Designing a minibinder for a Metallibacterium peroxidase

How can a small protein grip a surface that mixes oily side chains with charged ones? This site on a Metallibacterium peroxidase places aromatic rings and leucines among arginines and glutamates. A binder must cover the nonpolar parts without burying a charge that has no partner.

Target sequence: MAWINSIDEAHADGALAAFYADLRARRGQSTPIIEAQGLDVEALQQHLALYSHLMFAPGGVPRDEREIIAVVVSAANGCGYCVREHLGRLQYYIEEDDALQAVRAAPETIADARQRAIALYARKLTLQPHALRAGDIAALRAQGLDDADILRVNLITAYFNFVNRIAQGLGVDADAS

Starting binder, 67 residues: RRPRLRADDDDGVTVDDLRAYVENPDDPEARAKAEAFADRNAEKLKPSGPFGILDPQEIAYIALAQQ

All structures and changes in binding described here come from computation, not experiment. Each step mutates the incumbent, the best design so far, and is compared with it. When mutations arrive together, their separate effects are uncertain. Residues belong to the binder unless marked as the target's.

Step 1. What follows from E35R and P47L? E35, in helix 2, forms a salt bridge with target R27, and loop residue P47 rests on target Q29. Result: The prediction is essentially level, and the incumbent stays. R35 faces a like charge, while L47 packs on target R89 and Y92. The new packing may offset the lost bridge.

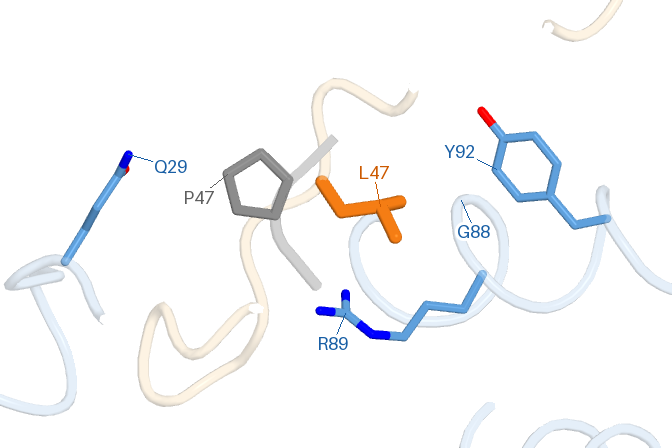
P47L near target Q29, R89 and Y92, with the old side chain gray, the new one orange and target residues blue. These views use one predicted model apiece and draw its polar contacts as dashes; only those that persist from model to model count as bonds in the text.

Step 2. How do G52M, L54D and D55L fare? In the loop, G52 grazes target Q29, while L54 packs and hydrogen-bonds with target R27. D55, in helix 3, lies against target F56. Result: The variant comes out ahead in the prediction and becomes the incumbent. M52 packs on target Q29 and pairs backbones with it, D54 makes little contact, and L55 takes over the packing on target R27. Leucine plausibly suits the nonpolar stem of that arginine.

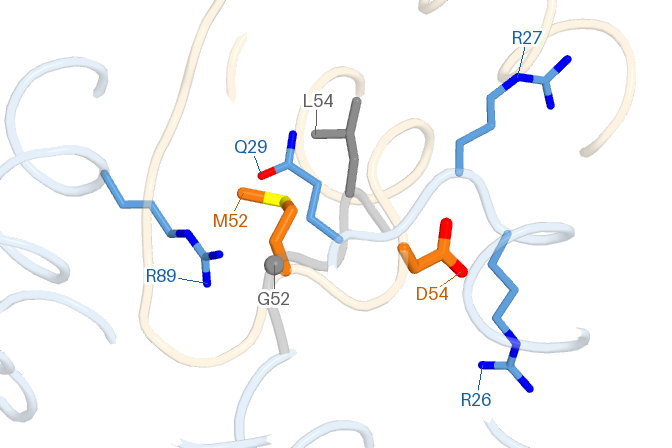
G52M and L54D near target R26, R27 and Q29.

Step 3. What about R2K, D39E, K46R and Y61R? R2 packs on target Q91 and Y92, D39 pairs with target R27, and K46 bonds through its backbone to target Y92. Y61, in helix 3, lies on target F56 and R63 and hydrogen-bonds to the former's backbone. Result: The set is predicted to be severely damaging. No reliable pose emerges, so repulsion between R61 and target R63 is only a guess.

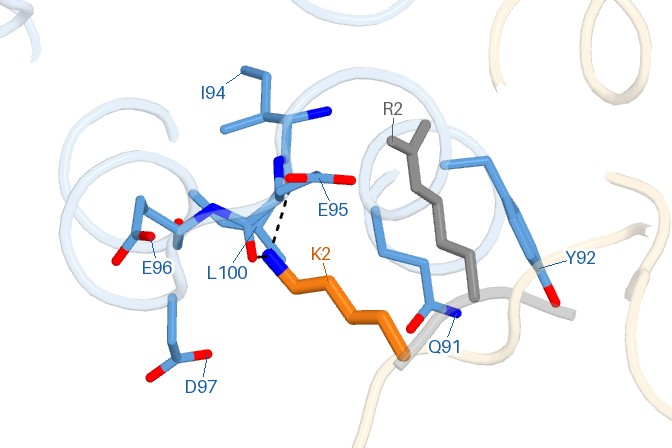
R2K near target Q91, Y92 and E95.

Step 4. Where do D54L, L55D, Y61N and Q66N lead? D54 grazes target R26 and Q66 target Y92, while L55 covers target R27 and Y61 spans target F56 and R63. Result: The variant falls behind in the prediction. The pose shifts, L54 pairs backbones with target R27, D55 returns to target F56, and neither asparagine holds a contact. Losing the leucine and tyrosine packing probably contributes.

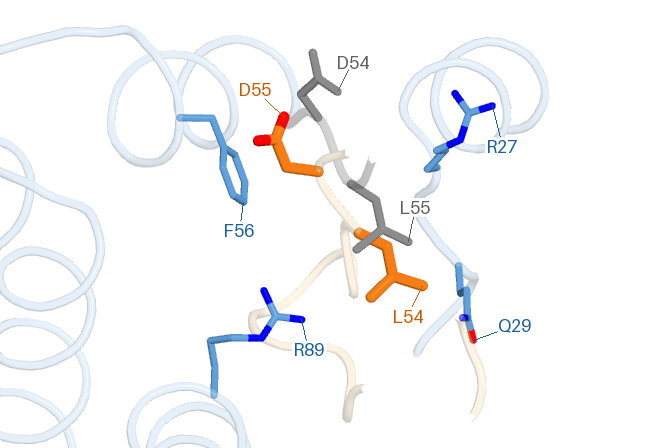
D54L and L55D near target R27 and F56, with the old binder laid onto the new pose.

Step 5. What happens with M52K and D54V? M52 packs and pairs backbones with target Q29, while D54 only skims target R26 and G28. Result: The pair is predicted to be damaging. K52 gains a salt bridge to target E85, and V54 bonds to target R26 and R27. However, the binder moves and the backbone pairing with target Q29 disappears, which may outweigh those gains.

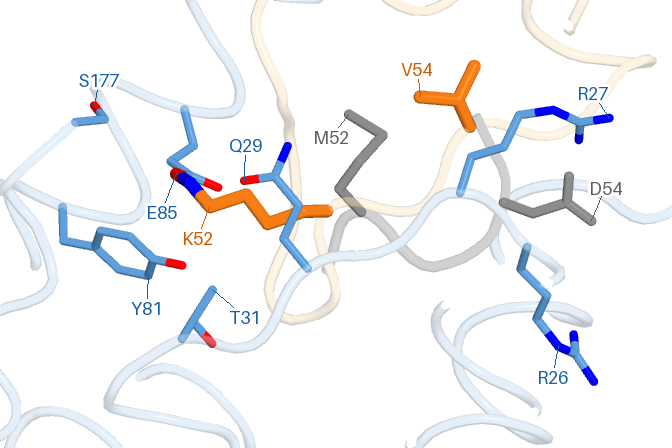
M52K and D54V near target R27, Q29 and E85.

Step 6. How does the interface take P3D, D39E, Y61S and I62L? P3 brushes target Y92, D39 pairs with target R27, Y61 covers target F56 and R63, and I62 packs on target Y92 and Y93. Result: The prediction puts this variant behind. L62 keeps both partners and S61 hydrogen-bonds to target R63, but D3 holds nothing. Both salt bridges to target R27 vanish, a plausible cost.

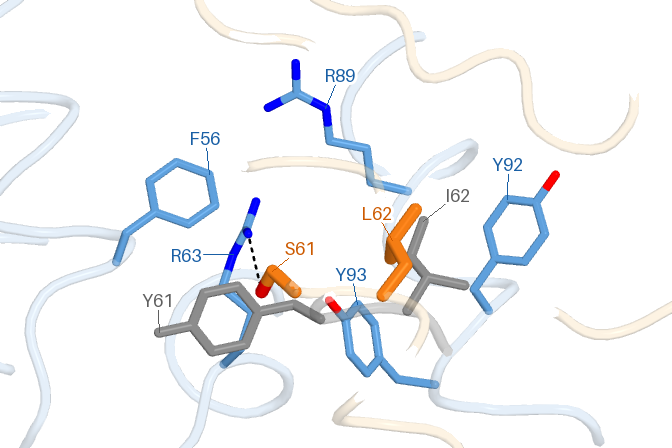
Y61S and I62L near target F56, R63, Y92 and Y93.

Step 7. What comes of R2K, L55D, Y61N and I62V? The old residues pack, respectively, on target Q91 and Y92, R27, F56 and R63, and Y92 and Y93. Result: Predicted binding weakens. K2 reaches target E95 and V62 keeps both tyrosines, but N61 loses contact and the pose shifts. L55D and Y61N also appear in step 4, making them the likelier causes.

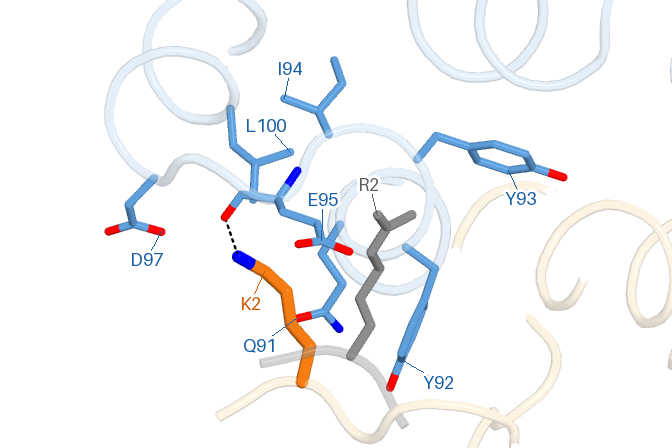
R2K near target Q91, Y92 and E95.

Step 8. What is the effect of P3V and R31K? P3, near the N-terminus, just reaches target Y92, and R31, in helix 2, just reaches target R26. Result: The pair is predicted to be advantageous and is carried forward. V3 packs on target Y92, K31 has no lasting contact, and E23 now meets target P58. A branched nonpolar side chain against the ring is a reasonable explanation.

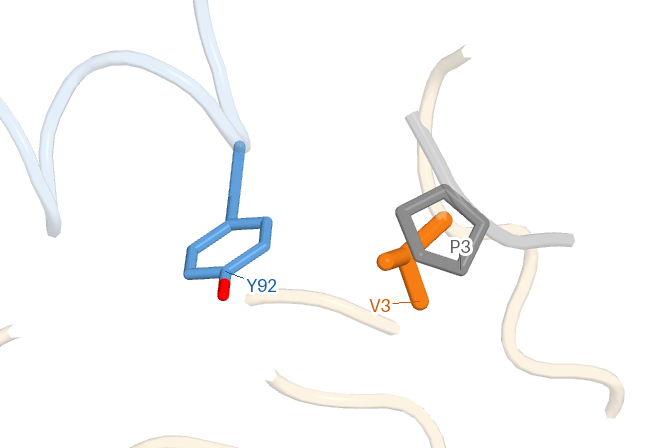
P3V beside target Y92.

Step 9. How do R2E, V22T, D39N and L45Y compare? R2 now hydrogen-bonds to the backbone of target I94 and E95. V22, in helix 1, grazes target P58, D39 pairs with target R27, and L45 packs on target Y92. Result: The variant comes out far behind in the prediction. T22 and Y45 keep similar contacts, but E2 detaches, perhaps repelled by the acidic target loop. N39 offers target R27 only a hydrogen bond, and the E35 bridge also goes.

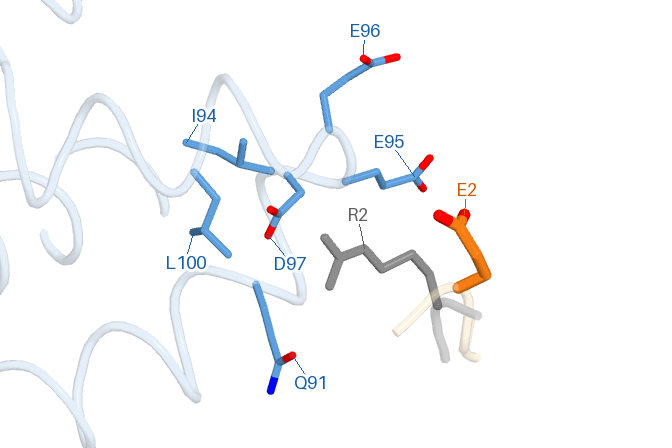
R2E near target I94, E95, E96 and D97.

Step 10. What do L55E and E58Y do? L55 packs on target R27 and pairs backbones with target R26. E58, in helix 3, bridges target R63 and R89, though it sits near target E67. Result: The predicted damage is large, and the binder cannot be placed with confidence. Removing an acid from between two arginines is one likely cause, and charging position 55 is another.

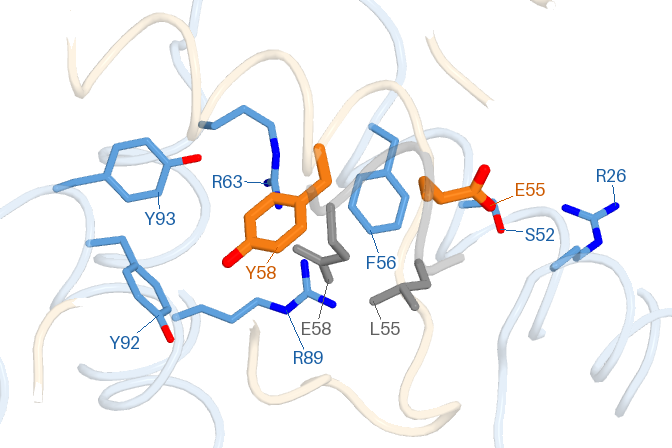
E58Y and L55E near target R26, R63 and R89.

Step 11. What follows from E43K, G49T, P56S and Q57H? E43 has no regular partner, and loop residue G49 skims target E85. In helix 3, P56 packs on target R27 and Q57 on target F56. Result: This variant moves ahead in the prediction and takes over as incumbent. T49 packs on target Y92 and hydrogen-bonds to it, while S48 gains a bond to target Q91. H57 keeps target F56, S56 touches little, and K43 remains free. Threonine's methyl and hydroxyl may both help, though its share is not isolated.

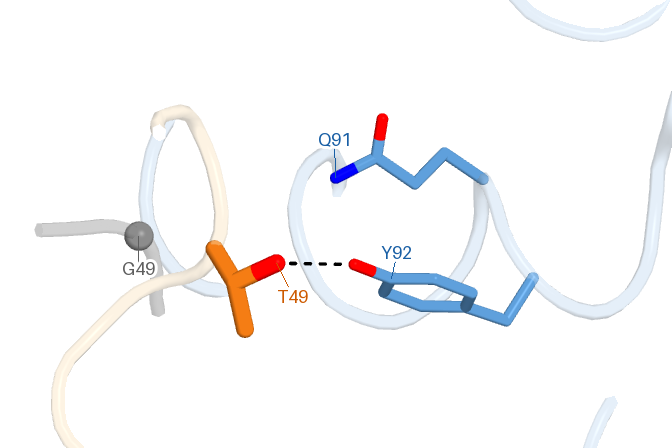
G49T beside target Q91 and Y92.

Step 12. What about E35Y, D39L, P50G and S56N? Both acids pair with target R27, loop residue P50 lies on target E85, G88 and R89, and S56 grazes target R26 and R27. Result: The prediction drops steeply. N56 adds bonds to target A25 and R26, but Y35, L39 and G50 make only glancing contact. Losing two salt bridges and the proline's packing probably outweighs the additions.

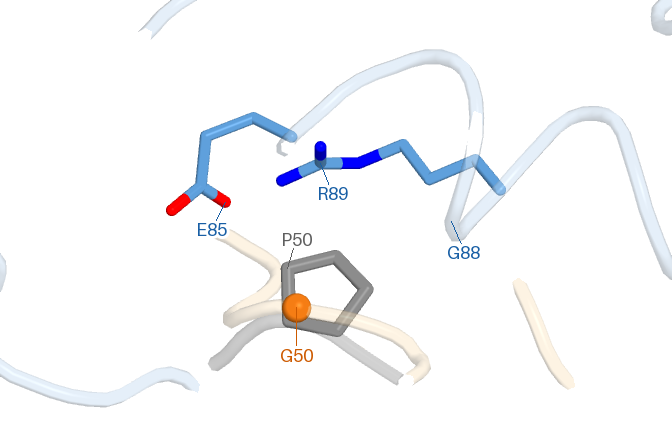
P50G near target E85, G88 and R89.

Step 13. How do D54N, E58Q and Y61F fare? D54 lightly touches target R26, G28 and F56, E58 bridges target R63 and R89, and Y61 bonds to the backbone of target F56. Result: The trio is predicted to be highly damaging, with no dependable pose. Shapes hardly change, suggesting that the lost charges or hydroxyl matter.

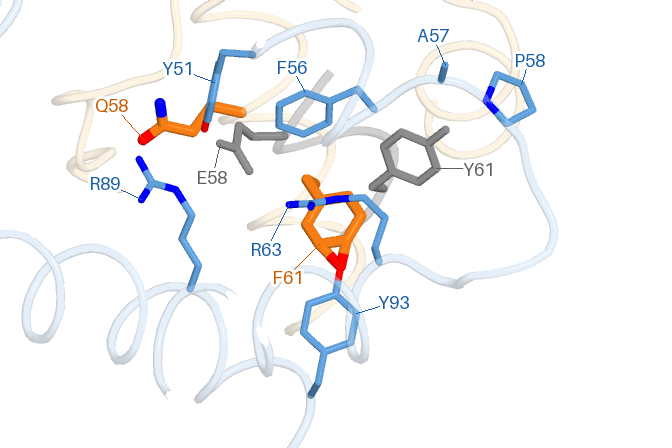
Y61F and E58Q near target F56, R63 and R89.

Step 14. What happens with L45M and K46S? Both loop residues meet target Y92, L45 by packing and K46 through its backbone. Result: The variant trails the incumbent in the prediction. M45 and S46 preserve those contacts, but T49 loses its hold on target Y92. The cost may therefore be indirect, through the loop's shape.

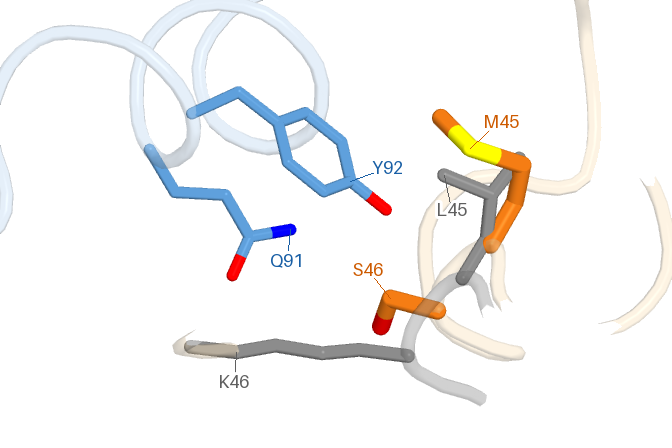
K46S and L45M beside target Q91 and Y92.

Step 15. Where do R2L, E23Y and P50R lead? R2 bonds to the backbone of target I94 and E95, E23 rests on target P58, and P50 lies on target E85, G88 and R89. Result: These mutations are predicted to be damaging. L2 packs without hydrogen bonding, Y23 keeps its partner, and R50 bridges to target E85. The pose shifts and I53 leaves target I34, so the new bridge may come at the expense of fit.

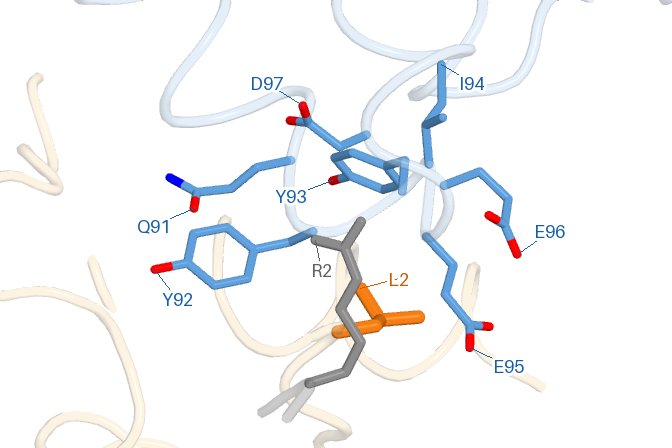
R2L near target Q91, Y92 and E95.

Step 16. What comes of S56Y, H57A and Y61E? S56 skims target R26 and R27, while H57 and Y61 both pack on target F56. Result: The variant lands far behind in the prediction, and its pose is uncertain. Stripping two rings from target F56 could contribute, as could bulk at 56.

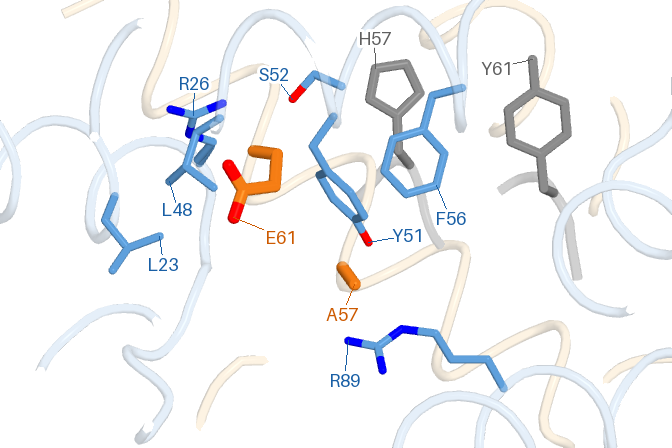
Y61E and H57A near target Y51 and F56, with the variant laid onto the earlier design's pose.

Step 17. What is the effect of V22A, F51H, L55D and S56L? V22 grazes target P58 and S56 target R26 and R27. F51 packs on target Q29 and bonds through its backbone to target R89, while L55 covers target R27. Result: A large loss is predicted. With no trustworthy pose, contacts cannot explain it, though every variant putting an acid back at 55 has fallen behind.

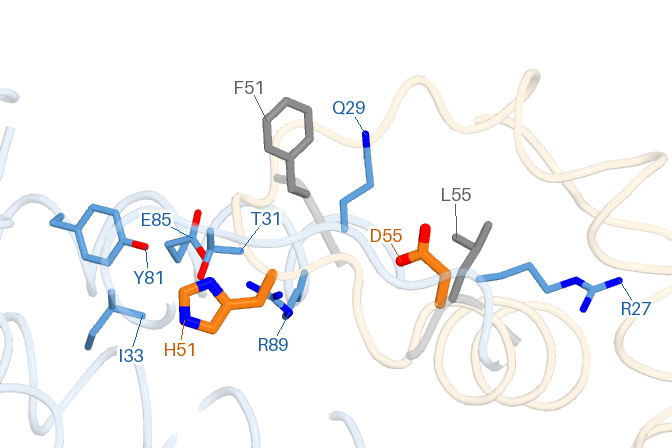
F51H and L55D near target R27, Q29 and R89, with the variant laid onto the earlier design's pose.

Step 18. How do R2H, S56W and Y61L compare? R2 bonds to the backbone of target I94 and E95, S56 brushes target R26 and R27, and Y61 bonds to the backbone of target F56. Result: The prediction places this variant far behind. All three new residues pack on the target, but the hydrogen bonds from positions 2 and 61 are gone. Packing alone apparently does not replace them.

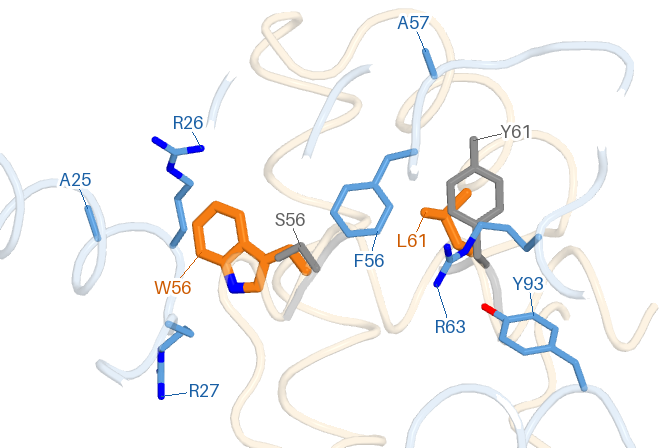
Y61L and S56W near target R26, R27, F56 and R63.

The best design is the incumbent from step 11, carrying G52M, L54D, D55L, P3V, R31K, E43K, G49T, P56S and Q57H. It comes out far ahead of the start in the prediction, with a confidently modelled interface.

Final sequence: RRVRLRADDDDGVTVDDLRAYVENPDDPEAKAKAEAFADRNAKKLKPSTPFMIDLSHEIAYIALAQQ

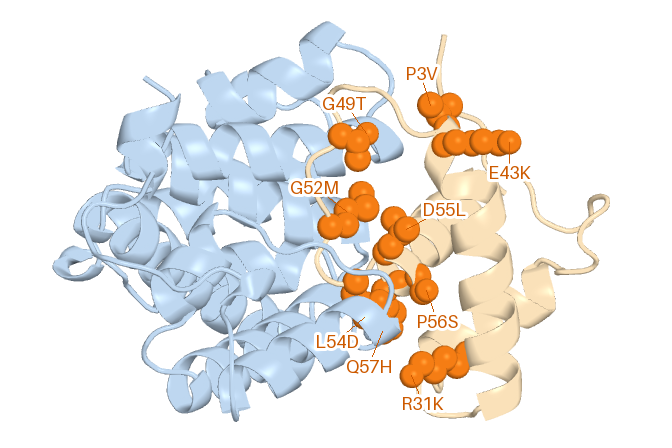
The final complex, with the target pale blue, the binder pale orange and side chains that differ from the start as orange spheres.

What does this target want? The predictions favor surrounding target Y92 with V3, L45, T49 and I62, and covering target F56 with H57 and Y61, whose tyrosine offers both a ring and a hydrogen bond. They favor acids facing the arginines: E58 between target R63 and R89, and D39 at target R27, assisted by E35, which seems more dispensable. R2 suits the backbone of the acidic target loop.

In the binder's central loop, the favored design keeps P50 against the target helix, F51 and M52 at target Q29, and nonpolar I53 on target I34, L48 and Y51, followed by L55 on target R27. The predictions argue against an acid at 55, anything larger than serine replacing it at 56, substitutions at 2, 39, 58 or 61, and new salt bridges that displace the loop. These preferences come from combined mutations, so each remains an inference.